The target was a BMC (bacterial microcompartment) domain-containing protein from Chloroflexota. Its binding site spread across helices, a strand and adjoining loops, mixing hydrophobic side chains with polar and charged ones.

Target sequence: MKGEQIMARTVGIIESRSLVDLMEATDRASKSADVRFVRYERIGEGRVATVMEGDIANLQIALEAARNGHHENGISTRLLTNVDPGLLGVFGLPGGKPWRW

The starting binder was an antibody Fv: VH: QVKLQQSGAEFVKAGASVKLSCKTSGYNFRYRKMHWVKQSPGQGLEWIGEIYPDDDKTNYNQKFKGKATLTVDKSSSTAYMHLNSLTSEDSAVYYCTSGAGFPRSWGQGTTVTVSS VL: DIELTQSPLSLPVSLGDQASISCTSSQSLVDDNGFNLLHWYLQKPGQSPKLLIYTASYRHSGVPDRFSGSGSGTDFTLKISRVEAADLGIYFCSQSLDYPRTFGGGTKLEIK

A model of the two together, with the target as the first chain:
């Protein structure tokens, strides 16, 4: 098994109605702090999201970079702490079961 | 490690201008905001403003609008603050700080002393 | 502007004592994610401020666990379980919920 250490249970989500805008925001976020890209996800209703993980300090920096100067372009973010183990598969993190929408 | 190295002390006459610098290393300068903070004699801290180096977008505390101008040089990973029309009230220690939403790492400070 | 009021202004202690510093905000500091955007800094004599606690209760890297932050909404507390000489200086709270960013007036931790 890869990932012999339990992954951080803090997850950042970047959401947009535009894949191009999401990719640009994700790039800024990844370059701003030490966070790990997990995956892109279609979340329904024409929205797409990036899932990232890392410690809370780095996710705060990354999610602000994702919104920075561009939040009027439909970029929204969420930061989730203490993610329920039953939800880890939804976010693609180790220790969870895969979940489909 | 994140390092912020500020320029040396400034001793200037009232009415002059000064440009303070803050050279950074240890992080991606382009994608973290740079803040500037004034510490007045007697210990008060005031947030002057911030700049996002990627697009040069600034936000200023209204108190310092017109007094301070924030710029960056991305090629040298250096932030600048220009203070114009100096008065004795501008005598203070000025810090650059790195942080996306709030100051995380601080420079050593630059003392500005304005004489009449 | 969000005002931050610290109490006490001066806190004399003996080494080894517990210390407690209060910061009260003029409005709630809870963001859309439920985080309290209140931060604590220590400025030792002759030094720049250094981050101790961010987001009310999270210790910055390298900060000893004898420092702890708590509180929510408008009322926040920094506690030091066993004061050491290296802890002396001025403590500031700061908020990042809204512009302009603001600081508390400071609390000086000093020897009795």
């Amino acid at each position: 098994m890869k990932g012999e250490q339990i992954m951080a249970r803090t997850v950042g989500i970047i959401e947009s109605r535009s894949l191009v805008d999401l990719m640009e925001a994700t790039d800024r976020a990844s370059k701003s702090a030490d966070v790990r890209f997990v995956r892109y996800e279609r979340i329904g209703e024409g929205r797409v999201a990036t899932v990232m993980e890392g410690d809370i300090a780095n996710l705060q920096i990354a999610l602000e970079a994702a919104r920075n100067g561009h939040h009027e372009n439909g970029i929204s973010t969420r930061l989730l702490t203490n993610v329920d183990p039953g939800l880890l598969g939804v976010f693609g993190l180790p220790g969870g079961k895969p979940w489909r929408w | 490690q994140v390092k912020l190295q500020q320029s040396g002390a400034e001793f200037v006459k009232a009415g002059a201008s000064v440009k303070l610098s803050c050279k950074t290393s240890g992080y991606n300068f382009r994608y973290r905001k740079m803040h500037w903070v004034k510490q007045s004699p007697g210990q008060g801290l005031e947030w002057i403003g911030e700049i996002y180096p990627d697009d040069d977008k600034t936000n200023y505390n209204q108190k310092f609008k017109g007094k301070a101008t924030l710029t960056v040089d991305k090629s040298s990973s250096t932030a600048y603050m220009h203070l114009n029309s100096l008065t004795s009230e501008d005598s203070a220690v000025y810090y650059c700080t790195s942080g996306a939403g709030f100051p995380r790492s601080w420079g050593q400070g630059t003392t500005v002393t304005v004489s009449s | 502007d969000i005002e931050l009021t610290q109490s006490p202004l001066s806190l004399p202690v003996s080494l080894g004592d517990q210390a407690s510093i209060s910061c009260t905000s003029s409005q709630s500091l809870v963001d859309d994610n439920g985080f309290n955007l209140l931060h604590w800094y220590l400025q030792k004599p002759g030094q720049s401020p250094k981050l101790l606690i961010y987001t009310a209760s999270y210790r910055h890297s390298g900060v000893p666990d004898r420092f702890s932050g708590s509180g929510s909404g408008t009322d926040f507390t920094l506690k030091i379980s066993r004061v050491e000489a290296a802890d002396l200086g001025i403590y500031f709270c700061s908020q990042s919920l809204d512009y302009p960013r603001t600081f508390g007036g400071g609390t000086k931790l000093e020897i009795k």

Every structure and every effect on binding described here came from computation, with nothing measured at the bench. Binder residues carry a VH or VL prefix and target residues carry none. Numbering runs sequentially along each chain rather than by antibody convention.

In the starting model, VH reached from target Arg28, Lys31 and Ser32 across to Ile61, Glu64 and Asn68. VL covered Ile56, Ala57 and Gln60, along with the strand residues Arg78, Leu79 and Thr81. Each mutant was built on the best design so far, called the incumbent, and compared with it.

VH Arg104→Val, in CDR-H3, was predicted to be very harmful. The arginine had rested against target Ile61, whereas the valine mutant could not be placed reliably on the target. A short, branched side chain probably lacked the reach of arginine's long hydrocarbon stem. The starting design remained the incumbent.

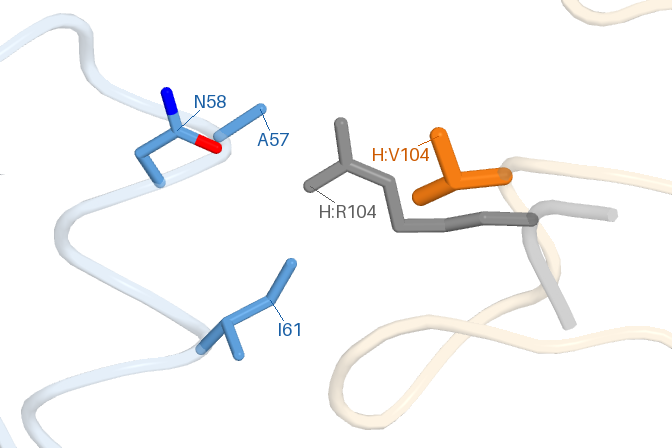
VH Arg104→Val, with the old side chain in gray, the new one in orange, and target Ala57, Asn58 and Ile61 in blue. Throughout, dashed lines are the polar contacts of just the one model drawn; some don't hold up in repeat predictions, and the text doesn't count them.

VH Arg104→Met left predicted affinity about the same. Methionine kept the packing against Ile61, suggesting that length and flexibility mattered more here than charge. Elsewhere, VL Tyr54 gained a hydrogen bond to the Ala57 backbone, while VH Ala100 lost its contact with Glu64. The replacement was not adopted.

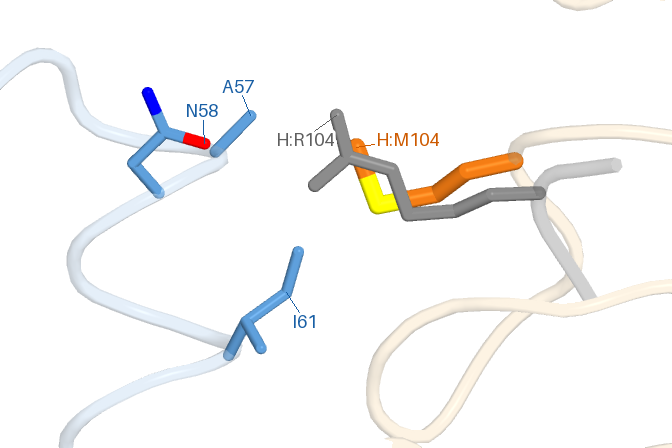
VH Arg104→Met beside target Ala57, Asn58 and Ile61.

In CDR-H1, VH Tyr31→His was expected to hurt binding. Tyrosine had lain across target Arg28, Lys31 and Ser32, and with histidine the bound arrangement became uncertain. The smaller, more polar ring may have covered the stems of the arginine and lysine less well. Tyrosine stayed.

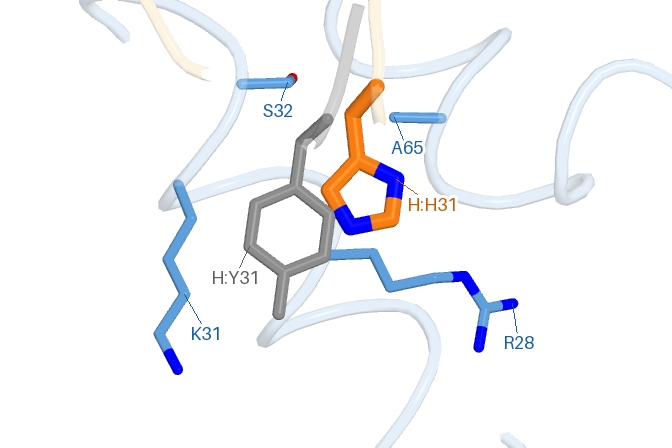
VH Tyr31→His with target Arg28, Lys31, Ser32 and Ala65.

Predicted affinity was much lower with VL Phe35→Tyr, in CDR-L1. Phenylalanine had nestled against target Ile56, Leu79 and Thr81, but the mutant gave no dependable complex and was dropped. Its extra hydroxyl may have crowded this largely hydrophobic patch, or been buried without a hydrogen-bond partner.

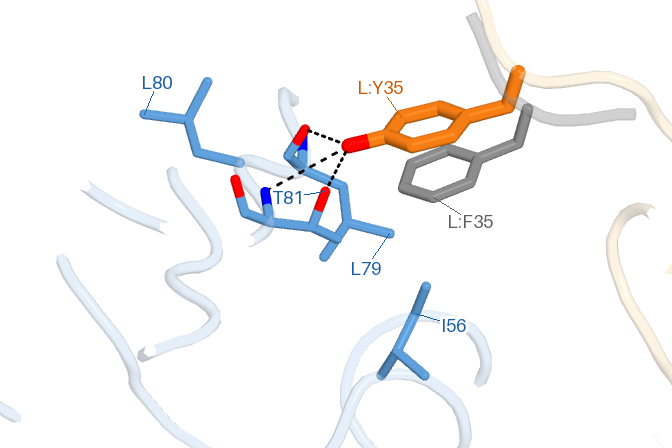
VL Phe35→Tyr near target Ile56, Leu79, Leu80 and Thr81.

VL Phe35→Val was expected to hurt badly. The ring that had met Ile56, Leu79 and Thr81 was gone, and no trustworthy binding geometry emerged. Valine is hydrophobic, but it branches close to the backbone and was plausibly too short to reach the patch. The incumbent stood.

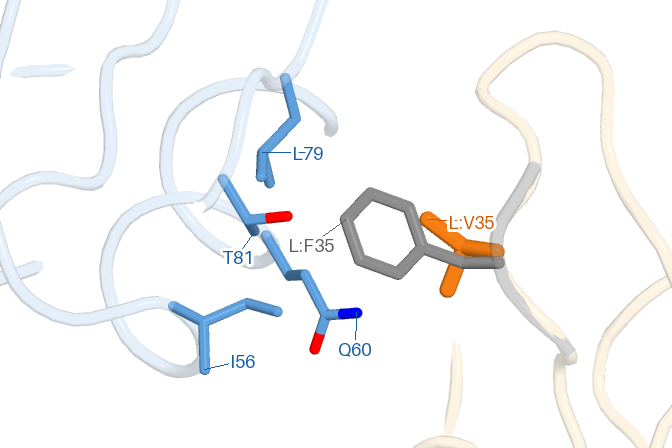
VL Phe35→Val, overlaid on the earlier design's pose, with target Ile56, Gln60, Leu79 and Thr81.

VL Phe35→Gly was predicted to be harmful and was not kept. Glycine offered no side chain to that same patch and may have loosened the loop. The mutant's position on the target was unresolved, so contacts could not explain why it suffered less than the valine mutant.

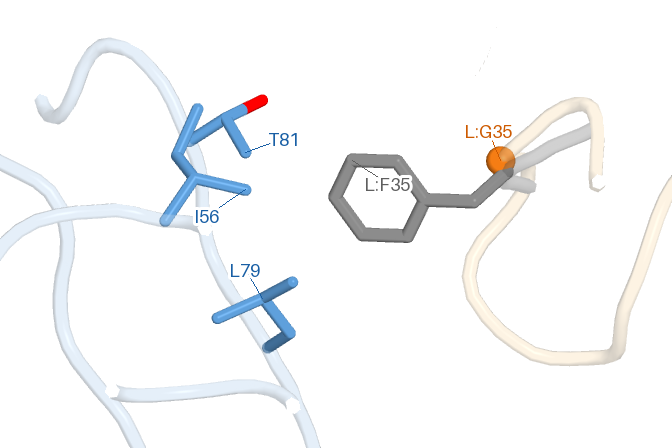
VL Phe35→Gly opposite target Ile56, Leu79 and Thr81.

VH Gly101→Lys, in CDR-H3, gave far lower predicted affinity. The glycine backbone had hydrogen-bonded to target Glu64. Although lysine might seem a natural partner for glutamate, the mutant had no convincing fit. A long, positive side chain may have disturbed the backbone's close approach or been repelled by nearby target Arg67. Glycine was retained.

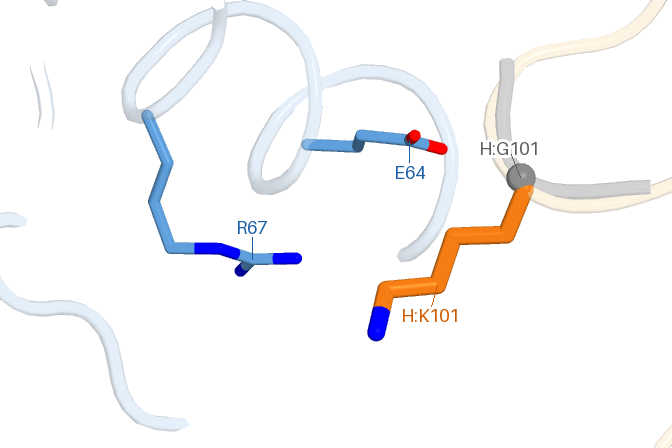
VH Gly101→Lys, overlaid on the earlier design's pose, with target Glu64 and Arg67.

VH Arg104→Gly was expected to hurt severely and was discarded. It removed the side chain that had leaned on Ile61 and left the complex poorly defined. Together with the valine and methionine mutants, this suggested that the position needed a long side chain.

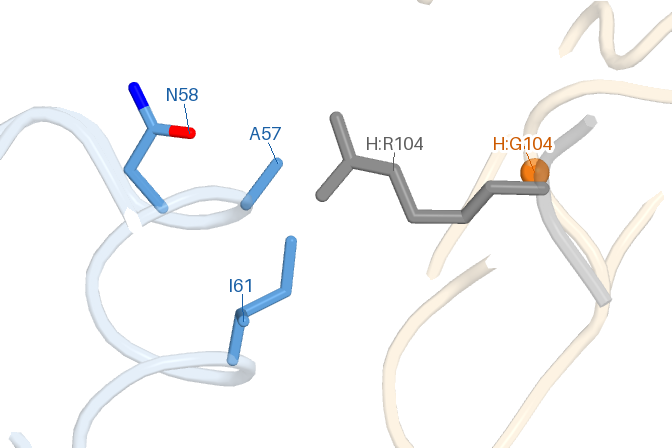
VH Arg104→Gly with target Ala57, Asn58 and Ile61.

Predicted affinity was higher with VL Phe35→Leu. Leucine preserved the packing against Ile56 and Leu79 while giving up Thr81, so added contacts did not explain the gain. It may simply have fitted more comfortably, being longer than valine, less bulky than the aromatic rings and free of tyrosine's hydroxyl. This mutant became the incumbent.

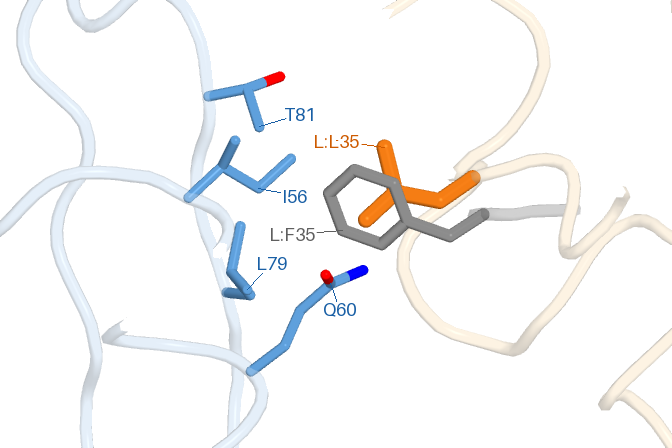
VL Phe35→Leu near target Ile56, Gln60, Leu79 and Thr81.

In CDR-H2, VH Asp54→Glu was predicted to be harmless but of no benefit. Aspartate had only grazed target Arg28, and glutamate made no consistent contact with the target. Lengthening the acid produced no salt bridge to that arginine, and the incumbent was unchanged.

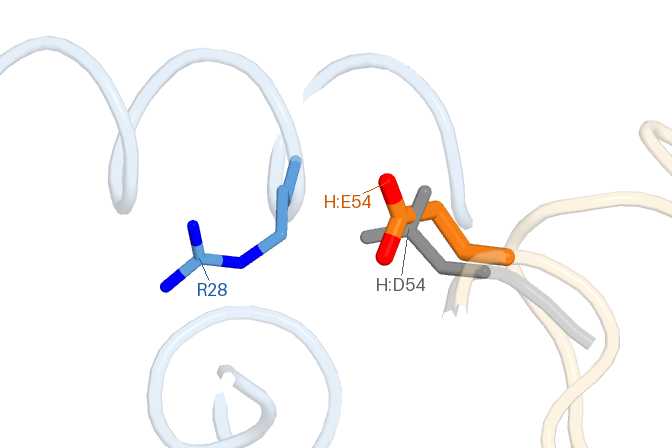
VH Asp54→Glu alongside target Arg28.

VL Asn33→Tyr, in CDR-L1, was predicted to be strongly harmful. Asparagine had both touched target Leu79 and hydrogen-bonded to its backbone, while the mutant settled into no reliable arrangement. A bulky ring probably could not reproduce the small amide's fit against the strand. Asparagine stayed.

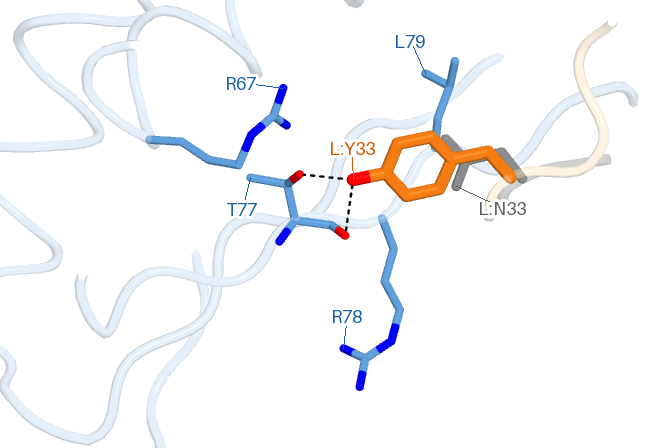
VL Asn33→Tyr with target Arg67, Thr77, Arg78 and Leu79.

VH Tyr52→Phe, in CDR-H2, was expected to help. Tyrosine had packed against target Asn68, and phenylalanine reached Ala65 as well. Shedding the hydroxyl may have let the ring settle against the alanine's methyl group. VH Arg104 lost a hydrogen bond that it had made to the Ala57 backbone in the incumbent, apparently an affordable cost. The replacement was carried forward with VL Leu35.

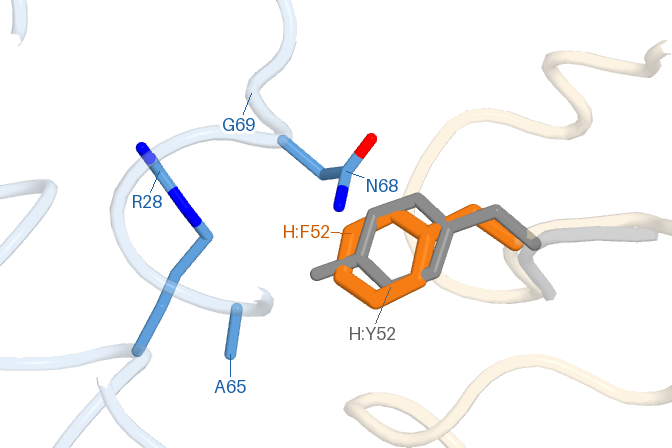
VH Tyr52→Phe beside target Arg28, Ala65, Asn68 and Gly69.

With VH Asp54→His, predicted affinity was higher. The incumbent's aspartate had merely brushed target Arg28 and His70, whereas histidine packed against Arg28. VH Arg104 also gained contact with Ala57. Since glutamate had achieved nothing here, a flat ring seemed to suit Arg28 better than an opposite charge did. This mutant took over as the incumbent.

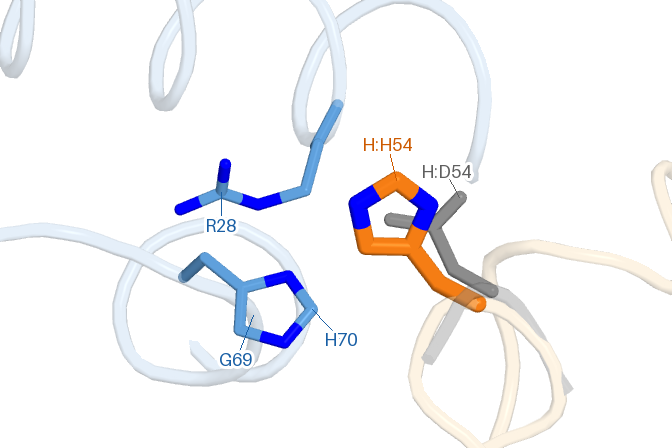
VH Asp54→His near target Arg28, Gly69 and His70.

VH Arg32→Ser, in CDR-H1, was expected to hurt greatly. Arginine had spanned the site, hydrogen-bonding to the backbone of target Ser32 while lying against Ile61. Serine was presumably too short to bridge those residues. The mutant's placement was doubtful, and it was set aside.

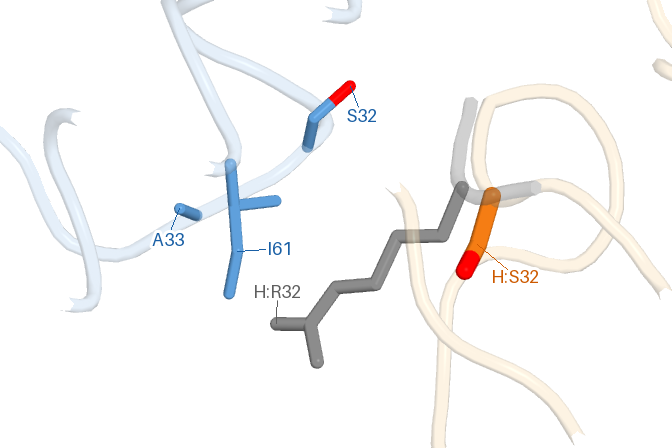
VH Arg32→Ser with target Ser32, Ala33 and Ile61.

Predicted affinity was far lower after VH Phe52→Asn. The ring had covered Ala65 and Asn68, and without it no credible complex was obtained. Both aromatic residues had fared better here, implying that the helix favored a broad packing surface over a small polar amide. Phenylalanine was kept.

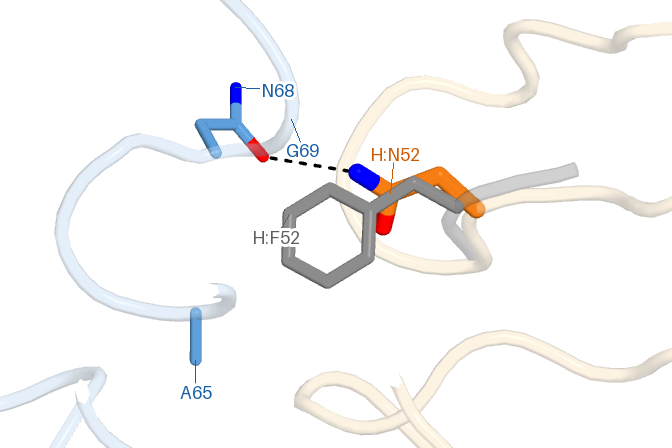
VH Phe52→Asn opposite target Ala65, Asn68 and Gly69.

VH Gly101→Arg was predicted to be harmful. The backbone hydrogen bond to Glu64 disappeared, and the new positive charge sat close to target Arg67, where repulsion was likely. VH Arg104 also traded its Ala57 packing and a hydrogen bond to Gln60 for a hydrogen bond to Asn58, suggesting that the disturbance spread along the loop. The incumbent held.

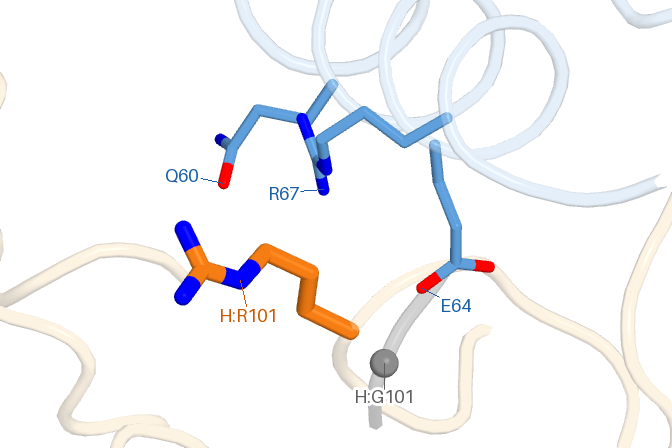
VH Gly101→Arg with target Gln60, Glu64 and Arg67.

VL Leu37→Tyr, in CDR-L1, was expected to hurt and was not adopted. Leucine and tyrosine each only skimmed target Gln60, and the mutant even gained a salt bridge between VH Lys57 and target Glu72. The contacts did not account for the decline.

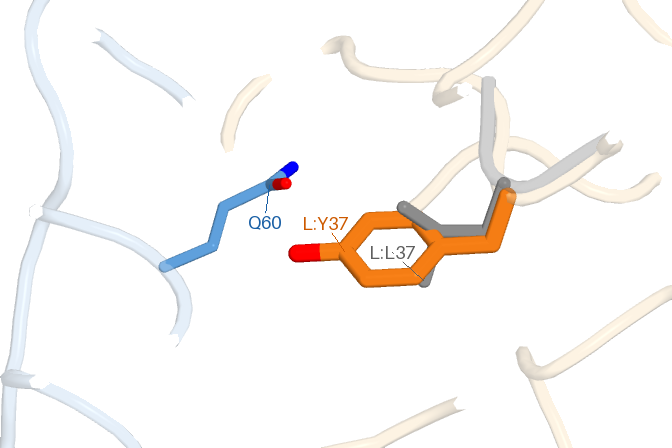
VL Leu37→Tyr beside target Gln60.

The best design overall combined VL Phe35→Leu, VH Tyr52→Phe and VH Asp54→His. Its predicted affinity was much higher than that of the starting Fv, and its interface was modelled with confidence.

Final sequences: VH: QVKLQQSGAEFVKAGASVKLSCKTSGYNFRYRKMHWVKQSPGQGLEWIGEIFPHDDKTNYNQKFKGKATLTVDKSSSTAYMHLNSLTSEDSAVYYCTSGAGFPRSWGQGTTVTVSS VL: DIELTQSPLSLPVSLGDQASISCTSSQSLVDDNGLNLLHWYLQKPGQSPKLLIYTASYRHSGVPDRFSGSGSGTDFTLKISRVEAADLGIYFCSQSLDYPRTFGGGTKLEIK

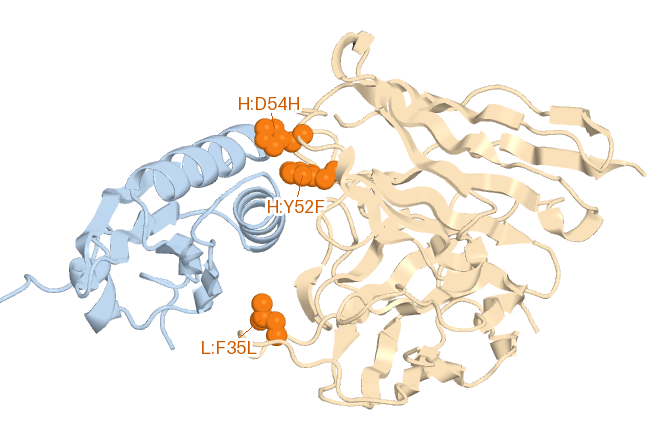
The whole final complex, with the target in pale blue, the binder in pale orange, and the changed side chains VH Phe52, VH His54 and VL Leu35 as orange spheres.

For this target, the predictions favored well-fitted packing supported by hydrogen bonds involving the backbone. Rings suited the helical surface: VH Tyr31 over Arg28, Lys31 and Ser32, VH His54 against Arg28, and VH Phe52 against Ala65 and Asn68. Target Ile61 called for long side chains, namely VH Arg32, which also reached the Ser32 backbone, and arginine or methionine at VH position 104. Glu64 was met by the backbone of VH Gly101, with packing from VH Lys33 and VH Ala100, neither of which was varied.

On the VL side, the predictions favored a medium-sized hydrophobic residue at position 35, where leucine retained its Ile56 contact in the final model, and the small amide of VL Asn33 at the Leu79 backbone. VL Tyr54, VL Thr55 and VL Tyr58 completed the interface around Ile56, Ala57 and Gln60, though their preferences went untested.

The predictions argued against short side chains at VH 32, VH 104 and VL 35, against histidine at VH 31 or asparagine at VH 52, and against tyrosine at VL 33, 35 or 37. They also disfavored long, positive side chains at VH 101, where the target's acidic Glu64 came with Arg67 close beside it.